# Side-chain changes in an antibody Fv against a DUF1659 protein

The target is a DUF1659 domain-containing protein from Desulfitobacteriaceae.

Target sequence: MTVVSIPLATEMIVRYQTGMVNGSPVIRQKSITGLKADVTDTDLYEVAVALFDLLDYPLISVTRNNRYDLIEE

Starting Fv, numbered sequentially along each chain: VH: QVQLQQSGPRLVRPSQTLSLTCAISGDSVSKRFKYWSWIRQSPSRGLEWLGRTYYFTGFSNDYAVSVKSRITVNPDTSRNQFTLQLNSVTPEDTALYYCARDDLSQLIEAFDYWGQGTLVTVSS VL: QSALTQPASVSGSPGQSITISCTGTSSDIGYYDIVSWYQQHPDKAPKVLLYDVSERPSGVSSRFSGSKSGNTASLTISGLQAEDQADYHCSSYTIGDTWVFGGGTKLTVL

In silico complex, binder last:
């Protein structure tokens, strides 16, 4: 039995700071979509940095989620 | 301000290719974080997103599953426009076709600018 | 068949509030919080009212508000006015990197 994985979707979840309340940062999260399944981690991270340079919010973290189908050949 | 101007034929024969153009002013098809979509509207199916082109590290496309085998959306940076090609059309492809933009540069994912619409009839 | 289900029509009187629902599968509307709503008057292109479930673009009245719970998003219009009589469409970004739309809701202001 040979099983292969078929890439379906790549999502980037960015967390960023929009302010402070009582000395604690206010963190928001956004799912960024429309990325090709074969995008490298380096290119994906560069996209996040470039976007948040435009927005002038501190970027806290970038998380990559990948989705695959598993099928029998 | 951003404007999307559509052009293309309004009558197409079955089995032929439907081709439409969306010219962009006030923005650029090659700007990062901008998505350029085709959406159609018919009485039987309502609004239906067809596909898009966009530029992040290079030009890329996403297409709706229902038309993926027949659709191509191409950017044209020299004319600042993008095109729809839908092959092997049937009468079910008769619809009012729109081009539209969504702009991630403000963390917005919604179609904020629309073309004027082009009614395309597929008939013998 | 539209991927997202909306009521075909709703009605209300001036000054009342109404809510339009938009329901789909987990993969179509439940996974992301990327839901937008559009108003469409006859013979006009749709105009965005809300994005990211509840965010209003500049220039859109605060009478329009949105929410989402599980696989159902809702548009609420408060203080109905005659000019609100139009078709309303929901849209969601899917896990498959596509957009899907609801079938549309005709709002009649009585």
């Amino acid at each position: 039995m040979t099983v292969v994985s078929i890439p379906l979707a790549t999502e980037m979840i960015v967390r960023y700071q929009t302010g402070m309340v009582n000395g604690s940062p206010v963190i928001r999260q956004k799912s960024i979509t429309g990325l090709k399944a074969d995008v490298t981690d380096t290119d994906l991270y560069e996209v996040a940095v470039a976007l948040f340079d435009l927005l002038d919010y501190p970027l806290i973290s970038v998380t990559r989620n990948n989705r695959y189908d598993l099928i029998e050949e | 301000q951003v404007q999307l101007q559509q052009s293309g034929p309004r009558l197409v024969r079955p089995s032929q290719t439907l081709s439409l153009t969306c010219a962009i002013s006030g923005d650029s098809v090659s700007k990062r974080f901008k998505y350029w979509s085709w959406i159609r509207q018919s009485p039987s199916r309502g609004l239906e997103w067809l596909g898009r082109t966009y530029y992040f590290t290079g030009f890329s496309n996403d297409y709706a599953v229902s038309v993926k085998s027949r659709i191509t959306v191409n950017p044209d940076t020299s004319r600042n426009q993008f095109t729809l090609q839908l092959n092997s059309v049937t009468p079910e492809d008769t619809a009012l076709y729109y081009c539209a933009r969504d702009d991630l540069s403000q963390l917005i994912e919604a179609f904020d600018y629309w073309g004027q619409g082009t009614l395309v009839t597929v008939s013998s | 068949q539209s991927a997202l289900t909306q009521p075909a029509s709703v009605s209300g009187s001036p000054g009342q509030s109404i809510t339009i629902s938009c329901t789909g599968t987990s993969s179509d509307i439940g996974y992301y919080d990327i839901v937008s709503w559009y108003q469409q008057h006859p013979d006009k292109a749709p105009k965005v009212l809300l994005y990211d479930v509840s965010e209003r673009p500049s220039g859109v009245s605060s009478r329009f508000s949105g929410s989402k719970s599980g696989n159902t998003a809702s548009l609420t219009i408060s203080g109905l006015q005659a000019e609100d009589q139009a078709d309303y469409h929901c849209s969601s970004y899917t896990i498959g990197d596509t957009w899907v739309f609801g079938g549309g809701t005709k709002l009649t202001v009585l």

All structures and binding effects here are computed predictions that await experimental testing.

## Tyrosine in place of light-chain Gly96, asparagine in place of Asp97

The predicted verdict on this pair of CDR-L3 changes is beneficial. Gly96 makes no lasting contact, whereas tyrosine rests against target Leu8. Asp97 only grazes the target, whereas asparagine meets target Ala9 and hydrogen-bonds to the backbone of target Gly34. Either change could supply the gain, and both pass into the incumbent, the best design so far.

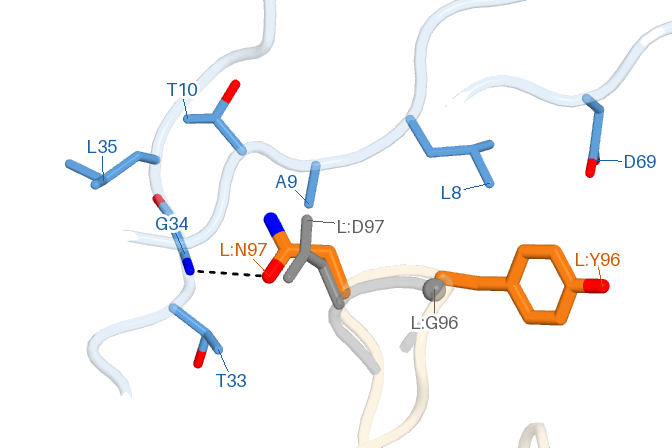
Light-chain Tyr96 and Asn97 (orange) replace glycine and aspartate (gray) near target Leu8, Ala9 and Gly34 (blue). Dashes in these pictures mark polar contacts in a single prediction; a bond that most other predictions lack is treated as absent in the text.

## Aspartate in place of heavy-chain Leu104, isoleucine in place of Ser105

With these CDR-H3 changes, the binder is predicted to fall far below the incumbent. Leu104 lies against target Ile32 and Leu51, while Ser105 skims nearby leucines. The changed Fv cannot be placed reliably on the target. Burying a charge in a nonpolar patch is a plausible cause, although the isoleucine may contribute.

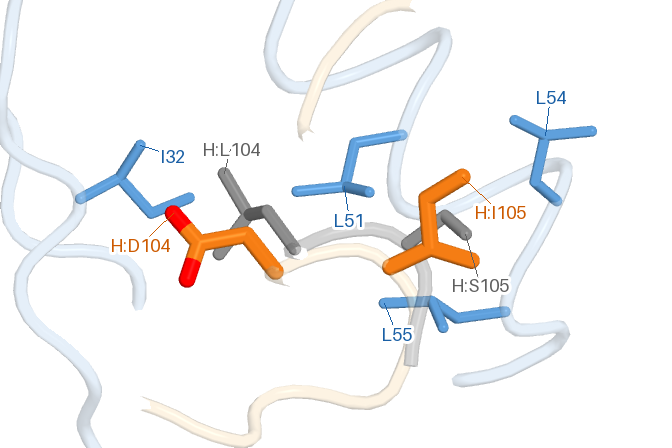
Heavy-chain Asp104 and Ile105 replace leucine and serine near target Ile32, Leu51, Leu54 and Leu55.

## Isoleucine in place of heavy-chain Phe33, threonine in place of Ser60, valine in place of light-chain Tyr32

Carrying these three changes, the modelled complex appears far less stable than the incumbent. Phe33 in CDR-H1 covers the target's helical Val47, Ala50, Leu51 and Leu54. Tyr32 in CDR-L1 meets target Glu11 and Thr33, and Ser60 in CDR-H2 hardly reaches target Lys36. No dependable binding geometry emerges, so poorer coverage of the helix is only a possible explanation.

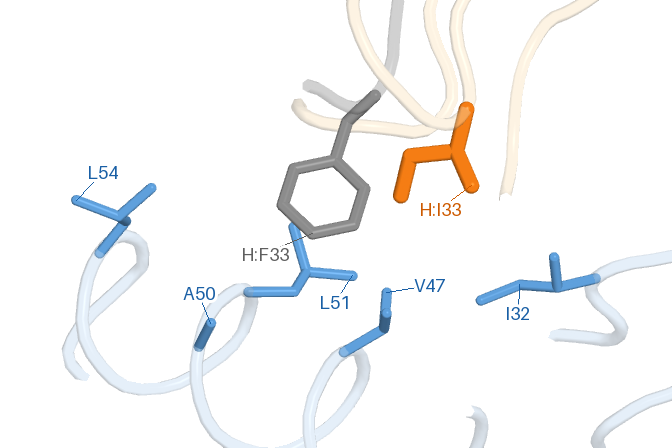
Isoleucine replaces heavy-chain Phe33 near target Val47, Ala50, Leu51 and Leu54.

## Tryptophan in place of heavy-chain Phe33, tyrosine in place of light-chain Ile34

This pair is unfavorable for predicted binding. Tryptophan reaches target Met12 and Ile32 but leaves Ala50 and Leu54. In CDR-L1, tyrosine turns a glancing contact into packing against target Lys30 and Ser31. New hydrogen bonds form, but the salt bridges from heavy-chain Arg32 to target Glu46 and from heavy-chain Glu109 to target Lys30 disappear. The larger rings may displace more than they add.

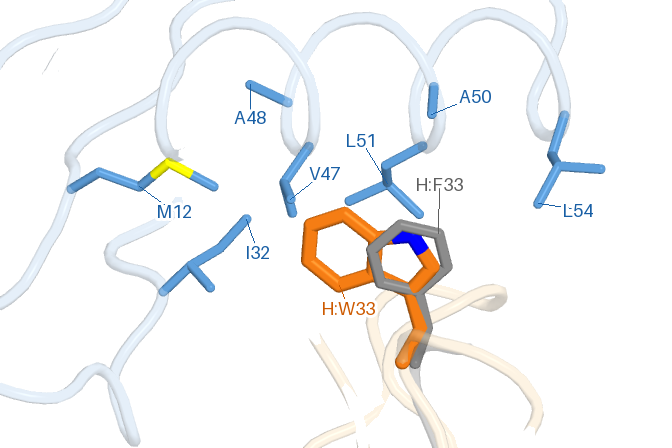
Tryptophan replaces heavy-chain Phe33 near target Met12, Ile32, Val47 and Leu51.

## Glutamate in place of heavy-chain Gln106

This design's computed grip is about as tight as before, and the incumbent stays. Either side chain merely brushes target Leu55, so this CDR-H3 position probably offers the added charge little to interact with.

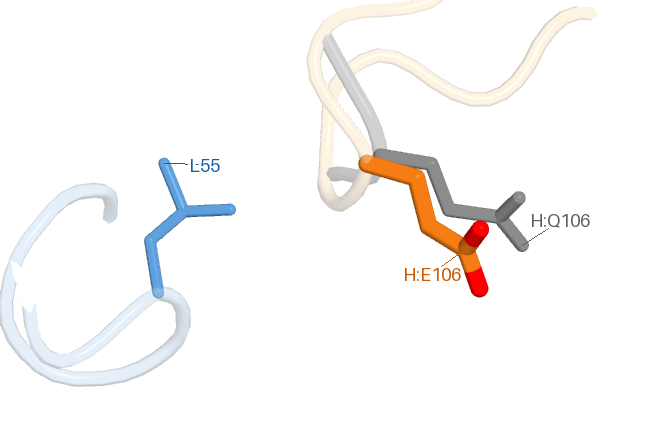
Glutamate replaces heavy-chain Gln106 near target Leu55.

## Isoleucine in place of heavy-chain Thr57

The binder with Ile57 is predicted to outbind the incumbent and replaces it. This CDR-H2 residue keeps threonine's contact with target Asp43 and adds Val47, a helical turn away. A longer, nonpolar side chain plausibly suits that valine better.

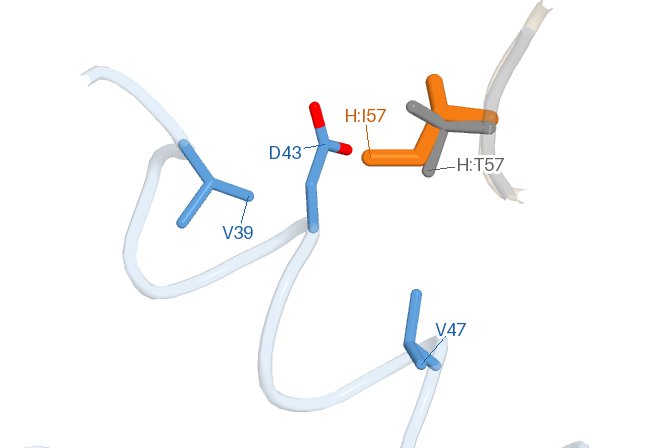
Isoleucine replaces heavy-chain Thr57 near target Val39, Asp43 and Val47.

## Tyrosine in place of heavy-chain Ile57

The computed verdict on tyrosine is detrimental. The ring contacts target Val39 in a loop and gives up Asp43 and Val47. Fit against the helix seems to matter more than size, and isoleucine is retained.

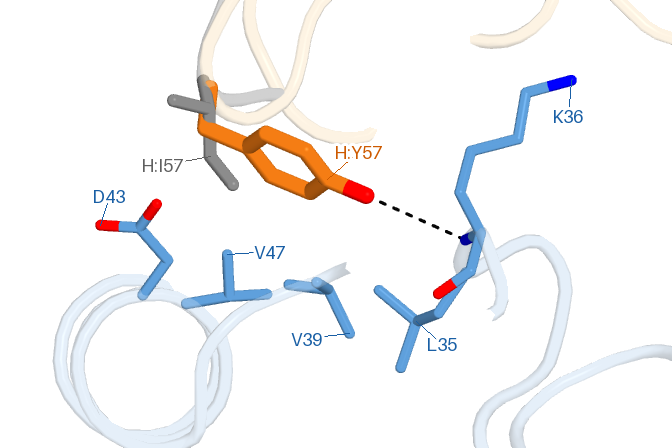
Tyrosine replaces heavy-chain Ile57 near target Val39, Asp43 and Val47.

## Tryptophan in place of heavy-chain Phe56, aspartate in place of Asn61, lysine in place of light-chain Asp52

With these changes, the binder is expected to underperform the incumbent by a wide margin. In CDR-H2, tryptophan engages target Leu35 and Val47 more fully, and Asp61 preserves a backbone hydrogen bond to target Lys36. In CDR-L2, however, Asp52's salt bridge to target Lys30 gives way to neighboring positive charges. Repulsion is a likely cause, and heavy-chain Tyr35 and Glu109 also lose their hydrogen bonds to target Thr33.

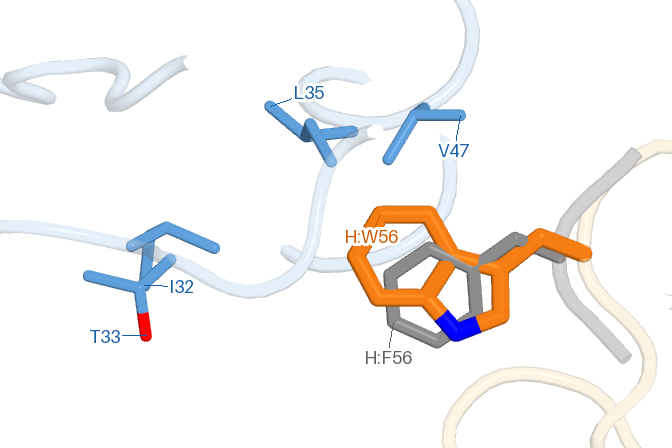
Tryptophan replaces heavy-chain Phe56 near target Leu35 and Val47.

## Isoleucine in place of heavy-chain Leu107, leucine in place of light-chain Asp52

Carrying this pair, the predicted complex appears much less stable than the incumbent. Ile107 in CDR-H3 still meets target Lys30 and Leu55 but misses Tyr16. Leu52 cannot form the salt bridge to target Lys30. Removing that attraction may be costly even without repulsion, though the two changes are not separated.

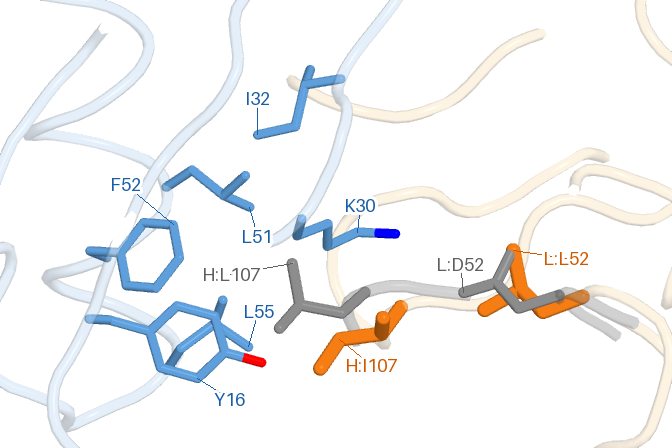
Heavy-chain Ile107 and light-chain Leu52 replace leucine and aspartate near target Tyr16, Lys30 and Leu55.

## Methionine in place of heavy-chain Tyr54, valine in place of light-chain Ile95

Together these changes are roughly neutral for predicted binding and are not adopted. Methionine in CDR-H2 loses tyrosine's hydrogen bond to the backbone of target Gly34. Valine in CDR-L3 releases target Leu8 but retains contact with Arg67 and a backbone-to-backbone hydrogen bond with Ala9. The lost contacts seem dispensable here.

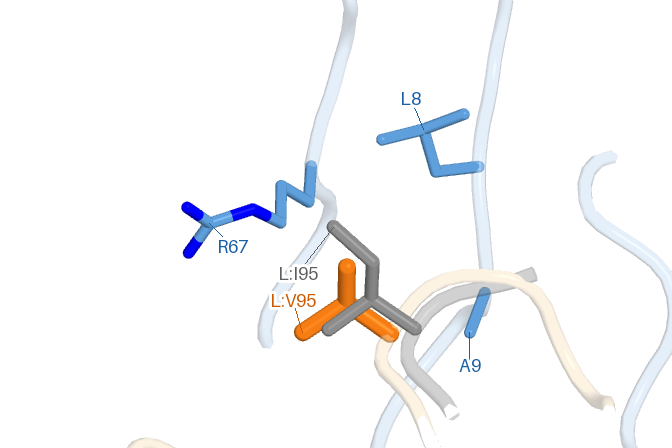
Valine replaces light-chain Ile95 near target Leu8, Ala9 and Arg67.

## Proline in place of light-chain Ile34, tryptophan in place of Tyr96

This design's modelled grip is far looser than before. Tryptophan meets target Leu8 as tyrosine does, but proline loses Ile34's contact with target Thr33. Nearby, light-chain Tyr31 and Tyr32 let go of target Arg67 and Glu11, and heavy-chain Glu109 loses its hydrogen bond to target Thr33. Proline's constrained backbone may distort CDR-L1, although tryptophan could share the blame.

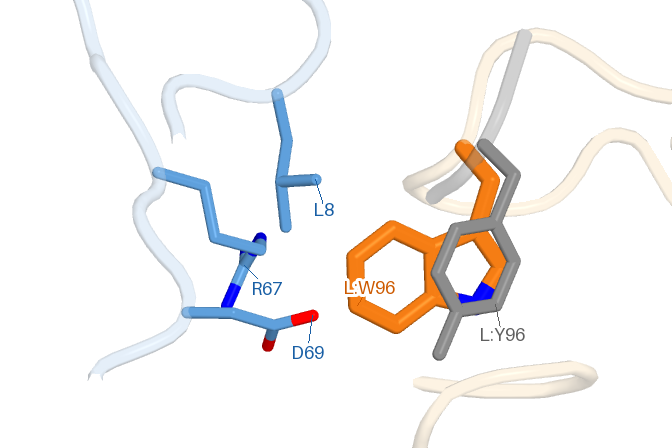
Tryptophan replaces light-chain Tyr96 near target Leu8, Arg67 and Asp69.

## Isoleucine in place of light-chain Tyr32, valine in place of Ile95

The binder with this pair is expected to outbind the incumbent, and both changes are kept. Tyr32 lies against target Glu11 and Thr33, whereas isoleucine only grazes Glu11. Val95 preserves its predecessor's contacts. Elsewhere, light-chain Ile34 and Asp52 gain packing against target Ser31 and Lys30. Smaller side chains may let their neighbors settle onto the strand, since the changed residues' own contacts do not explain the gain.

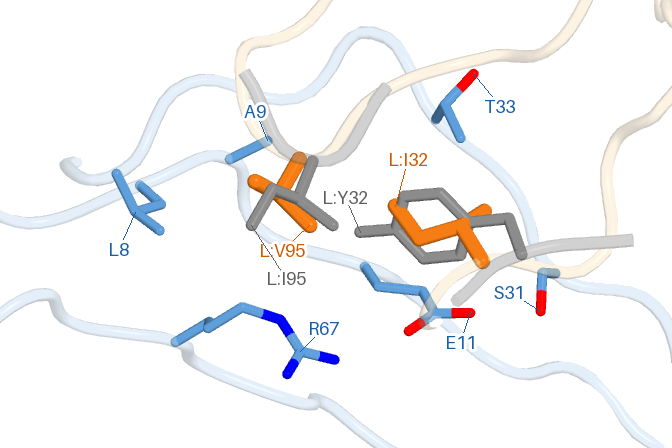
Light-chain Ile32 and Val95 replace tyrosine and isoleucine near target Leu8, Glu11, Thr33 and Arg67.

## Isoleucine in place of heavy-chain Phe56, tryptophan in place of Phe59, leucine in place of light-chain Ile34

The predicted verdict is beneficial, and all three changes enter the incumbent. In CDR-H2, position 56 still meets target Val47, and position 59 has no persistent contact with either ring. Leu34 touches target Ser31 and Thr33 more lightly than isoleucine does. The benefit may be indirect: heavy-chain Ile57, heavy-chain Glu109 and light-chain Ile32 gain packing against target Val39, Thr33 and Glu11, respectively, although heavy-chain Tyr54 loses its hydrogen bond.

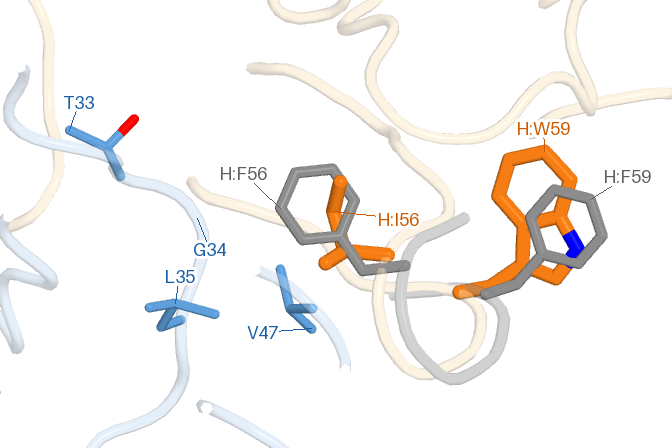
Heavy-chain Ile56 and Trp59 replace phenylalanines, shown with target Gly34, Leu35 and Val47.

## Valine in place of heavy-chain Phe33, phenylalanine in place of light-chain Tyr31

With these changes, the binder is predicted to trail far behind the incumbent. Phe33 covers target Ala50, Leu51 and Leu54, whereas valine scarcely reaches the helix. In CDR-L1, Phe31 keeps target Arg67 but loses Ala9. Heavy-chain Leu104 also parts from target Leu51, suggesting that thinner hydrophobic packing contributes to the loss.

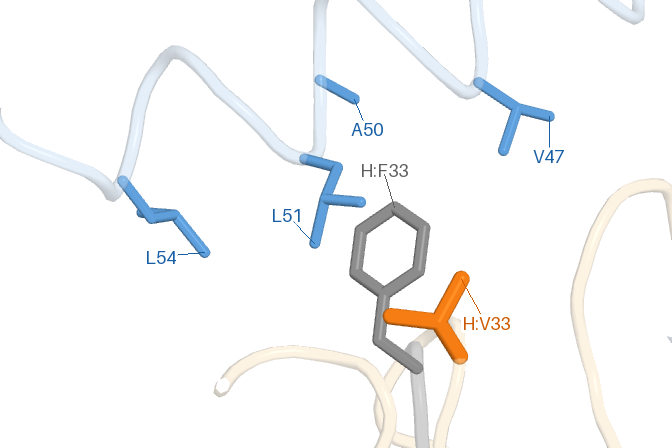
Valine replaces heavy-chain Phe33 near target Val47, Ala50, Leu51 and Leu54.

## Tryptophan in place of heavy-chain Leu107, leucine in place of Glu109

Carrying these CDR-H3 changes, the computed complex appears less stable than the incumbent. Tryptophan keeps Leu107's contacts with target Tyr16, Leu51, Phe52 and Leu55, adds Val14, Lys30 and Ile32, and forms new hydrogen bonds. Leu109 rests against target Lys30 but forfeits glutamate's salt bridge to it and hydrogen bond to target Thr33. Those polar losses may outweigh the extra packing.

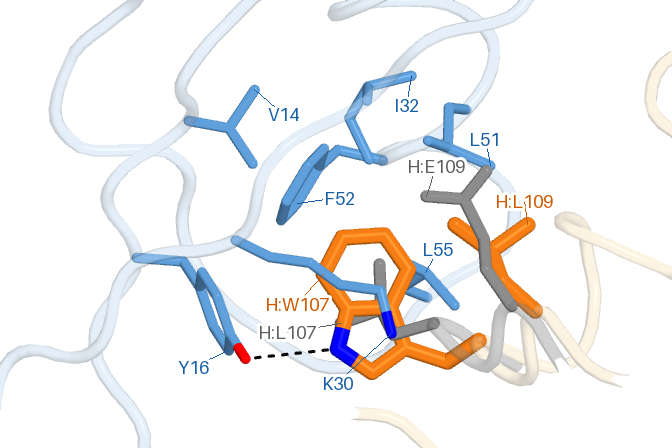
Heavy-chain Trp107 and Leu109 replace leucine and glutamate near target Val14, Tyr16, Lys30 and Phe52.

## What the predictions favor

The best design is predicted to bind far better than the starting Fv. It carries heavy-chain Ile56, Ile57 and Trp59 with light-chain Ile32, Leu34, Val95, Tyr96 and Asn97.

Final sequence: VH: QVQLQQSGPRLVRPSQTLSLTCAISGDSVSKRFKYWSWIRQSPSRGLEWLGRTYYIIGWSNDYAVSVKSRITVNPDTSRNQFTLQLNSVTPEDTALYYCARDDLSQLIEAFDYWGQGTLVTVSS VL: QSALTQPASVSGSPGQSITISCTGTSSDIGYIDLVSWYQQHPDKAPKVLLYDVSERPSGVSSRFSGSKSGNTASLTISGLQAEDQADYHCSSYTVYNTWVFGGGTKLTVL

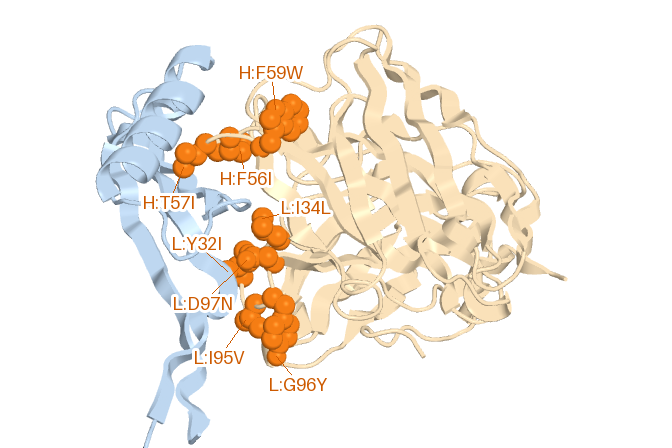
The final complex shows the target in pale blue, the binder in pale orange and the changed side chains as orange spheres.

The predictions favor well-fitted nonpolar side chains over the target's helical surface from Val47 to Leu55: phenylalanine at heavy-chain 33, leucine at 104 and 107, and isoleucine at 57, the only gain traced to a single change. They also favor acidic partners for target Lys30, supplied by heavy-chain Glu109 and light-chain Asp52. The salt bridges from heavy-chain Arg32 to target Glu46 and from light-chain Glu55 to target Arg28 remain, though neither is tested directly. On the light chain, Tyr96 with Asn97 suits the target strand at Leu8 and Ala9, and aliphatic residues fit at 32, 34 and 95.

Designs fare worse in the predictions when they remove an acidic partner of target Lys30, shrink or enlarge heavy-chain Phe33, or put charge at heavy-chain 104, tyrosine at heavy-chain 57, or proline or tyrosine at light-chain 34. Except at position 57, these cautions are inferred from combined changes.